The target is a phosphopantetheine-binding protein from Eubacteriales, possibly a single domain of it.

Target sequence: MEEIMEKLLAYVTKSTNSKEIYSTDNIFEKGLVHSLFAMQLILYIEKEFDIELEDEELDFDKIKSVKDITELVYSKM

Starting antibody Fv, numbered sequentially along each chain: VH: QVQLQQSGAELVRPGASVTLSCKASGYDLTDVVIHWVKQTPVHGLEWIGTIYIGNGKTAYNQKFKGKAILTAGKSSSTAYMELRSLTSEDSAVYYCTGYWLDEDYWGQGTLVTVSA VL: DVVMTQTPLSLPVSLGDQASISCRSSQSLLNSFVITFYHWYLQKPGQSPNLLIYKIDNRLSGVPDRFSGSGSGTDFTLKISRVEAEDLGVYFCSQLRIMSFTFGGGTKLEIK

The predicted pose of the binder on its target:
């Protein structure tokens, strides 16, 4: 789990040109992540962790932070 | 300076295929996606599909499945789109576009004209 | 499939006027379980489209503050408080879902 979180934090930080992102930050609501980044992030996750995510697994009310995504990825491995 | 450079205009016959290219300069596309968009006067902008350059994984607009095939040259930072079985309805300007570093980037567009 | 309907198709204005462009989604997103974003693009004559407004009301860096976006549910609006010559062109709204990208039909902003 910690390795997954480290990879995701690095990717989101790089992709959003952010100085620092905490694992609990809402990456979709505060403007930390460009809106068109979401598709890119999902495709990255599927490749990096060799999993497949379905539309219904991507719950907007529950998946807001790197921590949330890490838990989802871990549950699928 | 980051730029998306698209291949030149194409004049092709009905029933043929054509492959368009989109090359990044000034940035490595390995960890980004490229979207392809069709523009006509009648329909405006239509998303065709998206490719993740790093592994070739794609997502398509259902309307364009079977028409468009997206591939990538990872080492060359180039995205490709093949349009198959061309008809006059495929005549359009085709754009590639990508989003990274808090900016959107668009290629200059490639005009495809399908004419008998 | 989601359909994005823009009105008007053509919007003639005088410089300095306020302009208002509407976009309607065929499907409500208030109860969506899929991450969805609404954007506005401008295509100036002879140029590629470029992003102006993302996530309903957020201006991209370098976009003048005379541009504002608003909306909720299925109805979204782009407003220009004082139209300048550089604002002319075709405006597109769009809806981005994780695996889906849809554009409105466009609104041509032009001088009377």

All structures and binding effects here are computed predictions, not measurements.

## Mutant 1

With heavy-chain Y99H and D102T plus light-chain V34T and M99L, predicted affinity falls. Heavy-chain Y99 rests against target H34 and L36, and light-chain V34 against target D55. The mutant has no reliable pose, so any of the four mutations could be responsible. The starting design remains the parent sequence.

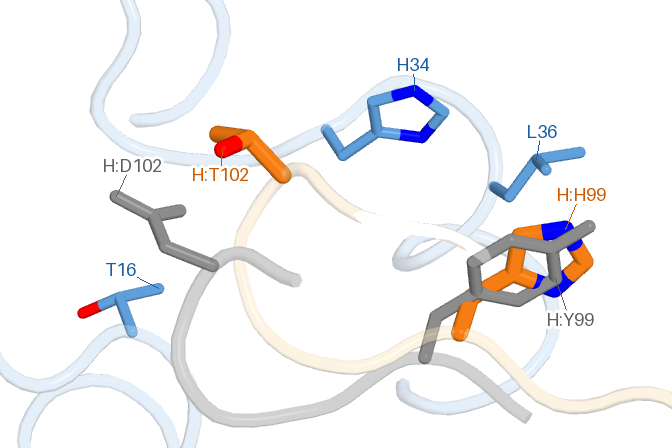
Heavy-chain Y99H and D102T near target T16, H34 and L36, with old side chains gray, new ones orange and target residues blue. The close-ups each come from a single predicted structure, whose polar contacts are dashed; the text counts only contacts that most of the models share.

## Mutant 2

Heavy-chain V32H, W100L and D102I with light-chain I98P rank higher. Heavy-chain D102 only grazes the target, whereas I102 packs against target L32, a better chemical match for leucine. Light-chain P98 keeps target A38 and trades I42 and L58 for F60.

Heavy-chain H32 loosens the contact with target Q40, and L100 makes no lasting contact. Elsewhere, heavy-chain Y52 gains a hydrogen bond to target Y11, while light-chain H39 loses one to target S35. Added nonpolar packing may contribute, though no mutation is isolated. All four enter the parent sequence.

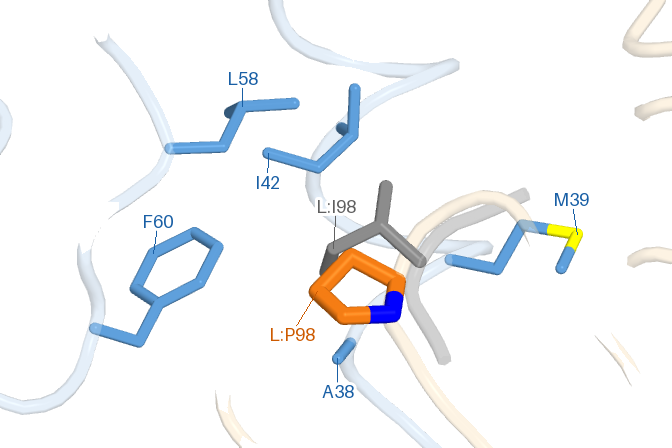
Light-chain I98P beside target A38, I42, L58 and F60.

## Mutant 3

Combining heavy-chain N55S and L101V with light-chain S32R and F37Y is expected to hurt badly. In the parent sequence, heavy-chain N55 meets target K47 and light-chain F37 meets target S35, while the other two positions make glancing contacts. Serine may be too short, or tyrosine's hydroxyl hard to accommodate, but no dependable pose emerges to check.

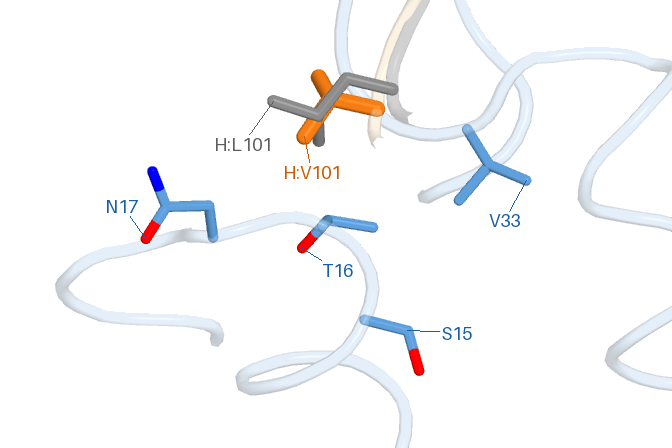
Heavy-chain L101V near target S15, T16, N17 and V33.

## Mutant 4

Predicted affinity drops sharply with heavy-chain D31N and Y52L and light-chain S32I and F37E. Heavy-chain D31 forms a salt bridge with target K14, which neutral asparagine cannot do. Heavy-chain Y52 lies against target Y11, Q40, L43 and Y44, and leucine lacks both its ring and its hydroxyl. Either loss could matter, though the mutant's placement is uncertain.

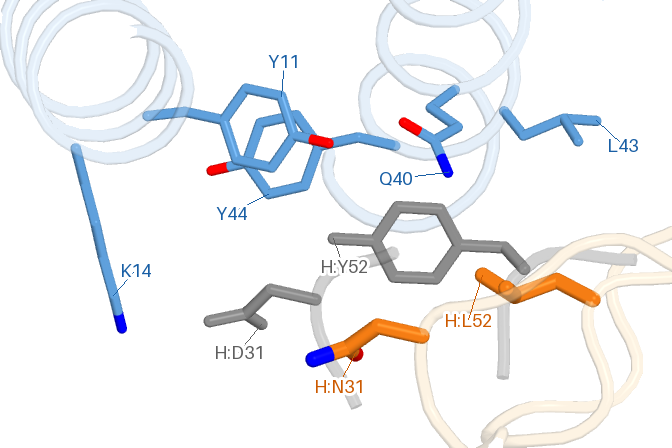
Heavy-chain Y52L and D31N with target Y11, K14, Q40 and Y44.

## Mutant 5

A mutant carrying heavy-chain Y52I and light-chain I35F, F37D and R97V is far less likely to bind, by the model. Light-chain I35 sits against target F28 and F60, where a larger ring may not fit. Light-chain F37D introduces charge nearby, and the heavy-chain tyrosine is gone again. Without a credible pose, these remain possibilities.

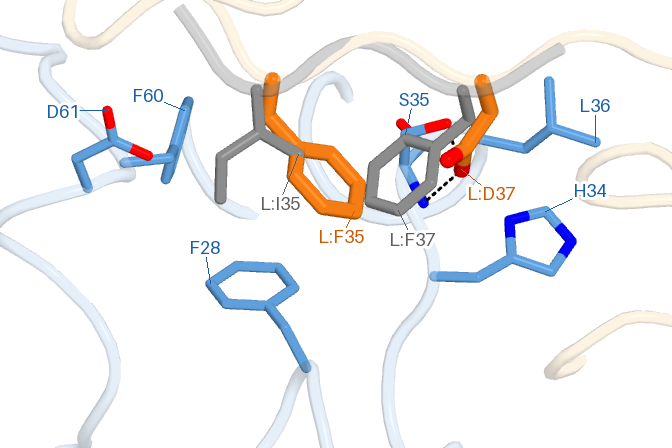
Light-chain I35F and F37D near target F28, S35 and F60.

## Mutant 6

Heavy-chain Y52R with light-chain V34P, I35F and S100N ranks much lower. No convincing complex forms in the model. Arginine can donate hydrogen bonds, but it is probably a poor substitute for a ring lying against target L43 and Y44. Proline may also reshape CDR-L1, beside target L58 and D59.

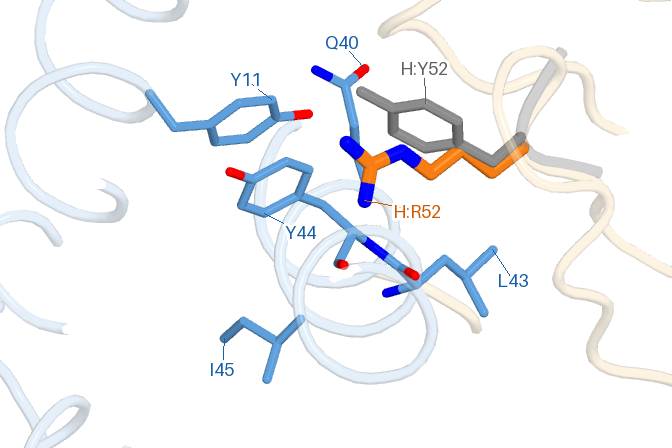
Heavy-chain Y52R, overlaid on the parent sequence's pose, with target Y11, Q40, L43 and Y44.

## Mutant 7

Heavy-chain D31T, Y99T and L101I plus light-chain Y54F are expected to reduce affinity greatly. The heavy-chain threonines remove the charge that pairs with target K14 and the ring that covers target L36. Light-chain Y54, against target L32, loses only its hydroxyl. The pose is unresolved, so the blame cannot be divided.

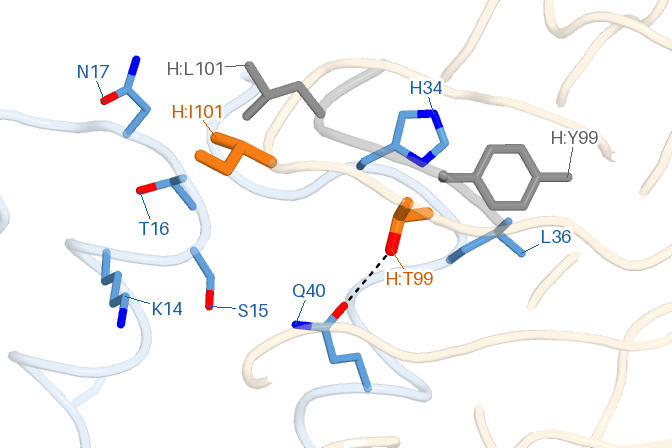
Heavy-chain L101I and Y99T near target T16, N17, H34 and L36.

## Mutant 8

Predicted affinity falls steeply for heavy-chain K57W and Y99N with light-chain I35K and P98M. Tryptophan cannot keep the salt bridge from heavy-chain K57 to target E46. Light-chain I35K puts a charge where isoleucine meets target F28 and F60. Both look unfavorable, although the model offers no trustworthy pose.

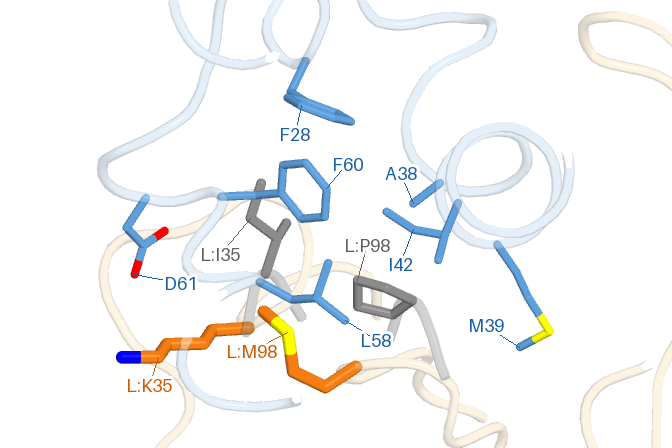
Light-chain P98M and I35K, overlaid on the parent sequence's pose, near target F28, A38 and F60.

## Mutant 9

With heavy-chain Y99H and D104E and light-chain L96V and F101Q, predicted affinity rises substantially. Heavy-chain H99 contacts target H34, L36 and F37, where tyrosine reaches only L36. Heavy-chain E104, one carbon longer than the aspartate that makes no lasting contact, hydrogen bonds to target H34.

Light-chain V96 keeps target L36 and adds S35 and F60, while light-chain Q101 newly meets L36. Heavy-chain L101 also gains a backbone hydrogen bond with target H34. Smaller side chains may let this part of the target settle closer. Y99H also appears in mutant 1, which ranks lower, so the credit belongs to the combination. All four join the parent sequence.

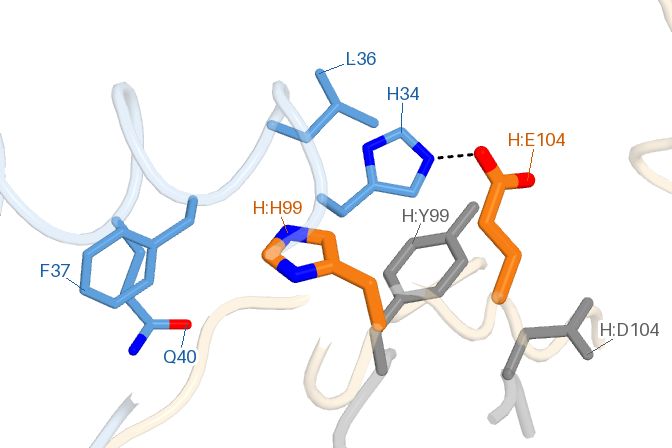
Heavy-chain Y99H and D104E around target H34, L36 and F37.

## Mutant 10

Heavy-chain H32F, Y52D and H99Q together with light-chain I35L rank far below the new parent sequence. The mutations remove heavy-chain rings from both the target's Y11/Y44 surface and its H34/L36/F37 patch. Light-chain I35, now against target D59, F60 and D61, changes shape too. Lost packing is plausible, but the pose is too uncertain to confirm it.

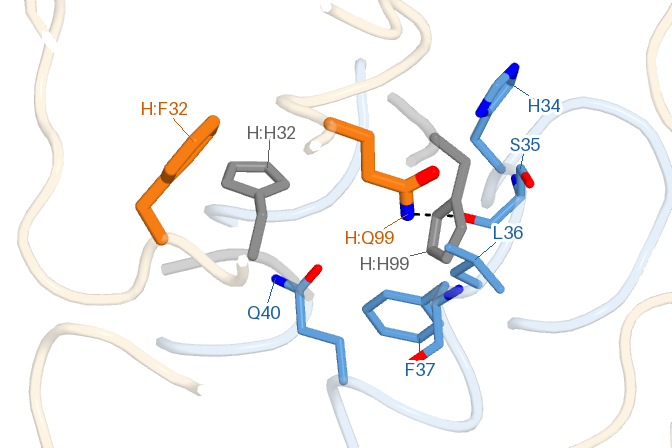
Heavy-chain H99Q and H32F near target H34, L36, F37 and Q40.

## Mutant 11

Heavy-chain T58A and light-chain F33I, H39P and Y54L are expected to hurt considerably. Light-chain H39 hydrogen bonds to target S35 in the current parent sequence, whereas proline only brushes it and may distort its own strand. Light-chain L54 gains packing on target H34 and S35, but heavy-chain H99 loses target F37, and CDR-L1 loses packing on target D59. The other two positions stay peripheral. The new contacts apparently fail to offset the losses.

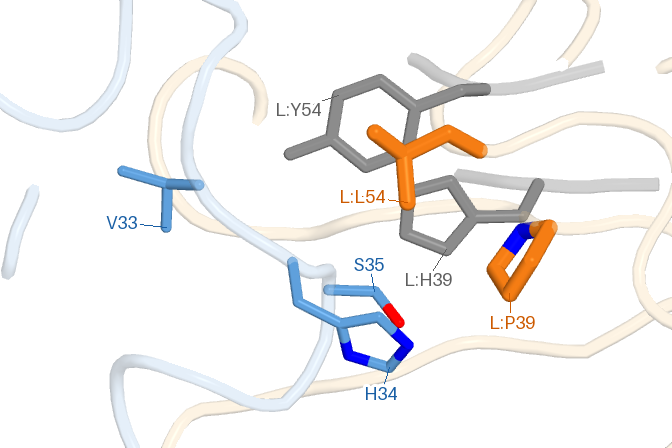
Light-chain Y54L and H39P beside target V33, H34 and S35.

## Mutant 12

The model makes binding much less likely with heavy-chain Y52F and E104G and light-chain Y54W and V96I. The heavy-chain mutations delete the side-chain groups that hydrogen bond to target Y11 and H34. Light-chain V96I adds bulk beside target S35, L36 and F60. No firm pose results, and the tyrosine hydroxyl's own importance stays unknown.

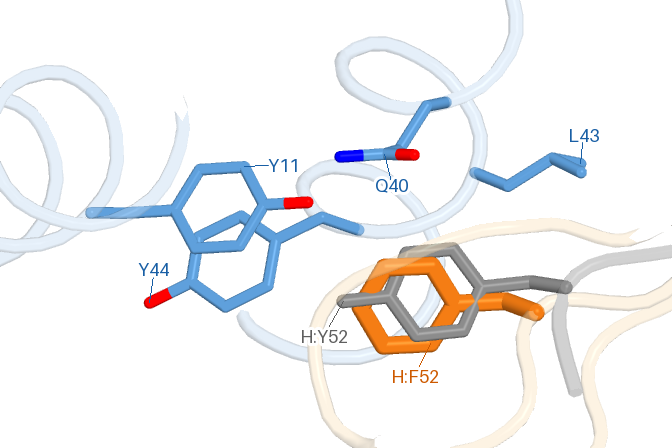
Heavy-chain Y52F with target Y11, Q40, L43 and Y44.

## Mutant 13

For heavy-chain N55R with light-chain Y54N, P98L and M99E, predicted affinity falls a long way. Light-chain P98 now nestles against target L58, D59, F60 and I63, with a backbone hydrogen bond to target M39, and leucine may disturb that fit. Light-chain E99 would face acidic target D55, and heavy-chain R55 basic target K47. Repulsion is only an inference, since the pose is unreliable.

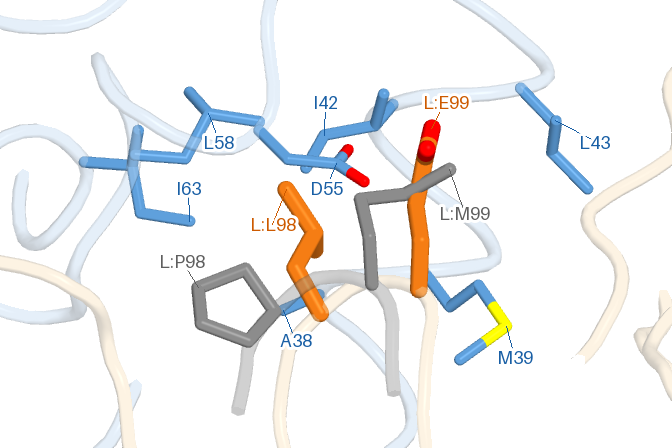
Light-chain P98L and M99E, overlaid on the parent sequence's pose, near target M39, I42, D55 and L58.

## Mutant 14

Heavy-chain D31M, Y52W and L101S plus light-chain R97T rank much lower. Methionine cannot form the salt bridge to target K14, tryptophan may crowd target Y11 and Y44, and serine offers less surface to target T16. The model cannot place this mutant with confidence, leaving the cause open.

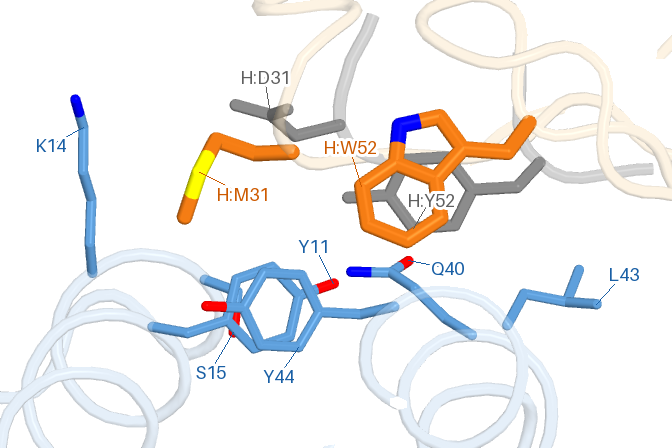
Heavy-chain Y52W and D31M near target Y11, K14, Q40 and Y44.

## Mutant 15

Heavy-chain K57R with light-chain N58Y, R97L and M99P is expected to reduce affinity markedly. Heavy-chain R57 keeps the salt bridge to target E46 but loses packing on L43. Light-chain Y58 gives up asparagine's hydrogen bond to target K30, and light-chain P99 meets target M39 instead of I42 and D55. The pose shifts, and heavy-chain D31 switches from target K14 to K47. Preserving charge pairs seems insufficient when the surrounding fit changes.

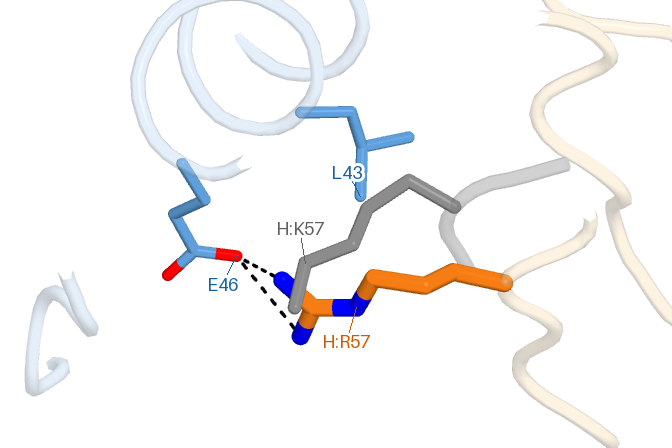
Heavy-chain K57R beside target L43 and E46.

## Mutant 16

Predicted affinity falls heavily with heavy-chain H32G, Y52D and I102T and light-chain M99L. Heavy-chain D52 merely skims target Y11 and L43, losing the tyrosine's hydrogen bond and broad packing. Light-chain P98 also loses its backbone bond to target M39. Heavy-chain T102 gains target G31 and V33, and light-chain L99 adds target L58, apparently without compensating.

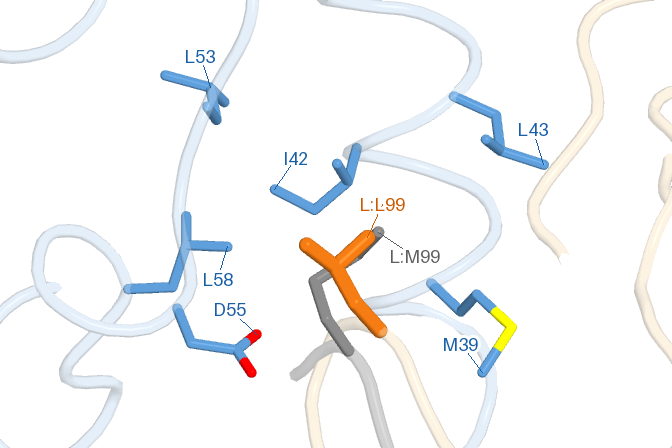
Light-chain M99L near target I42, D55 and L58.

## What the predictions favor

The best design is mutant 9, which ranks far above the start and has a confidently modeled interface. It carries heavy-chain V32H, Y99H, W100L, D102I and D104E, and light-chain L96V, I98P and F101Q.

Final sequence: VH: QVQLQQSGAELVRPGASVTLSCKASGYDLTDHVIHWVKQTPVHGLEWIGTIYIGNGKTAYNQKFKGKAILTAGKSSSTAYMELRSLTSEDSAVYYCTGHLLIEEYWGQGTLVTVSA VL: DVVMTQTPLSLPVSLGDQASISCRSSQSLLNSFVITFYHWYLQKPGQSPNLLIYKIDNRLSGVPDRFSGSGSGTDFTLKISRVEAEDLGVYFCSQVRPMSQTFGGGTKLEIK

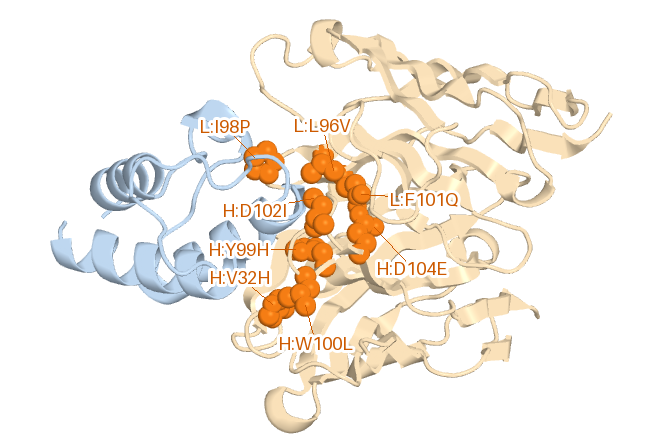
The final complex, with the target pale blue, the binder pale orange and side chains that differ from the start as orange spheres.

The predictions favor a close fit around target H34, S35, L36 and F37. That means a compact ring at heavy-chain 99 and an acid long enough to reach H34 at heavy-chain 104. On the light chain, it means a small nonpolar residue at 96, glutamine at 101 and a hydrogen-bonding side chain at 39. Target F60 suits nonpolar partners, here light-chain I35, F37, V96 and P98.

They also favor keeping tyrosine at heavy-chain 52 against target Y11, Q40, L43 and Y44, flanked by acidic heavy-chain D31 for target K14 and basic heavy-chain K57 for target E46. Every mutant replacing that tyrosine ranks far lower, though always alongside other mutations.

Avoid removing those charges, adding charge against the target's aromatic residues, placing like charges near target K47 or D55, and putting proline at light-chain 39. Each of these preferences is inferred from mutations made in groups.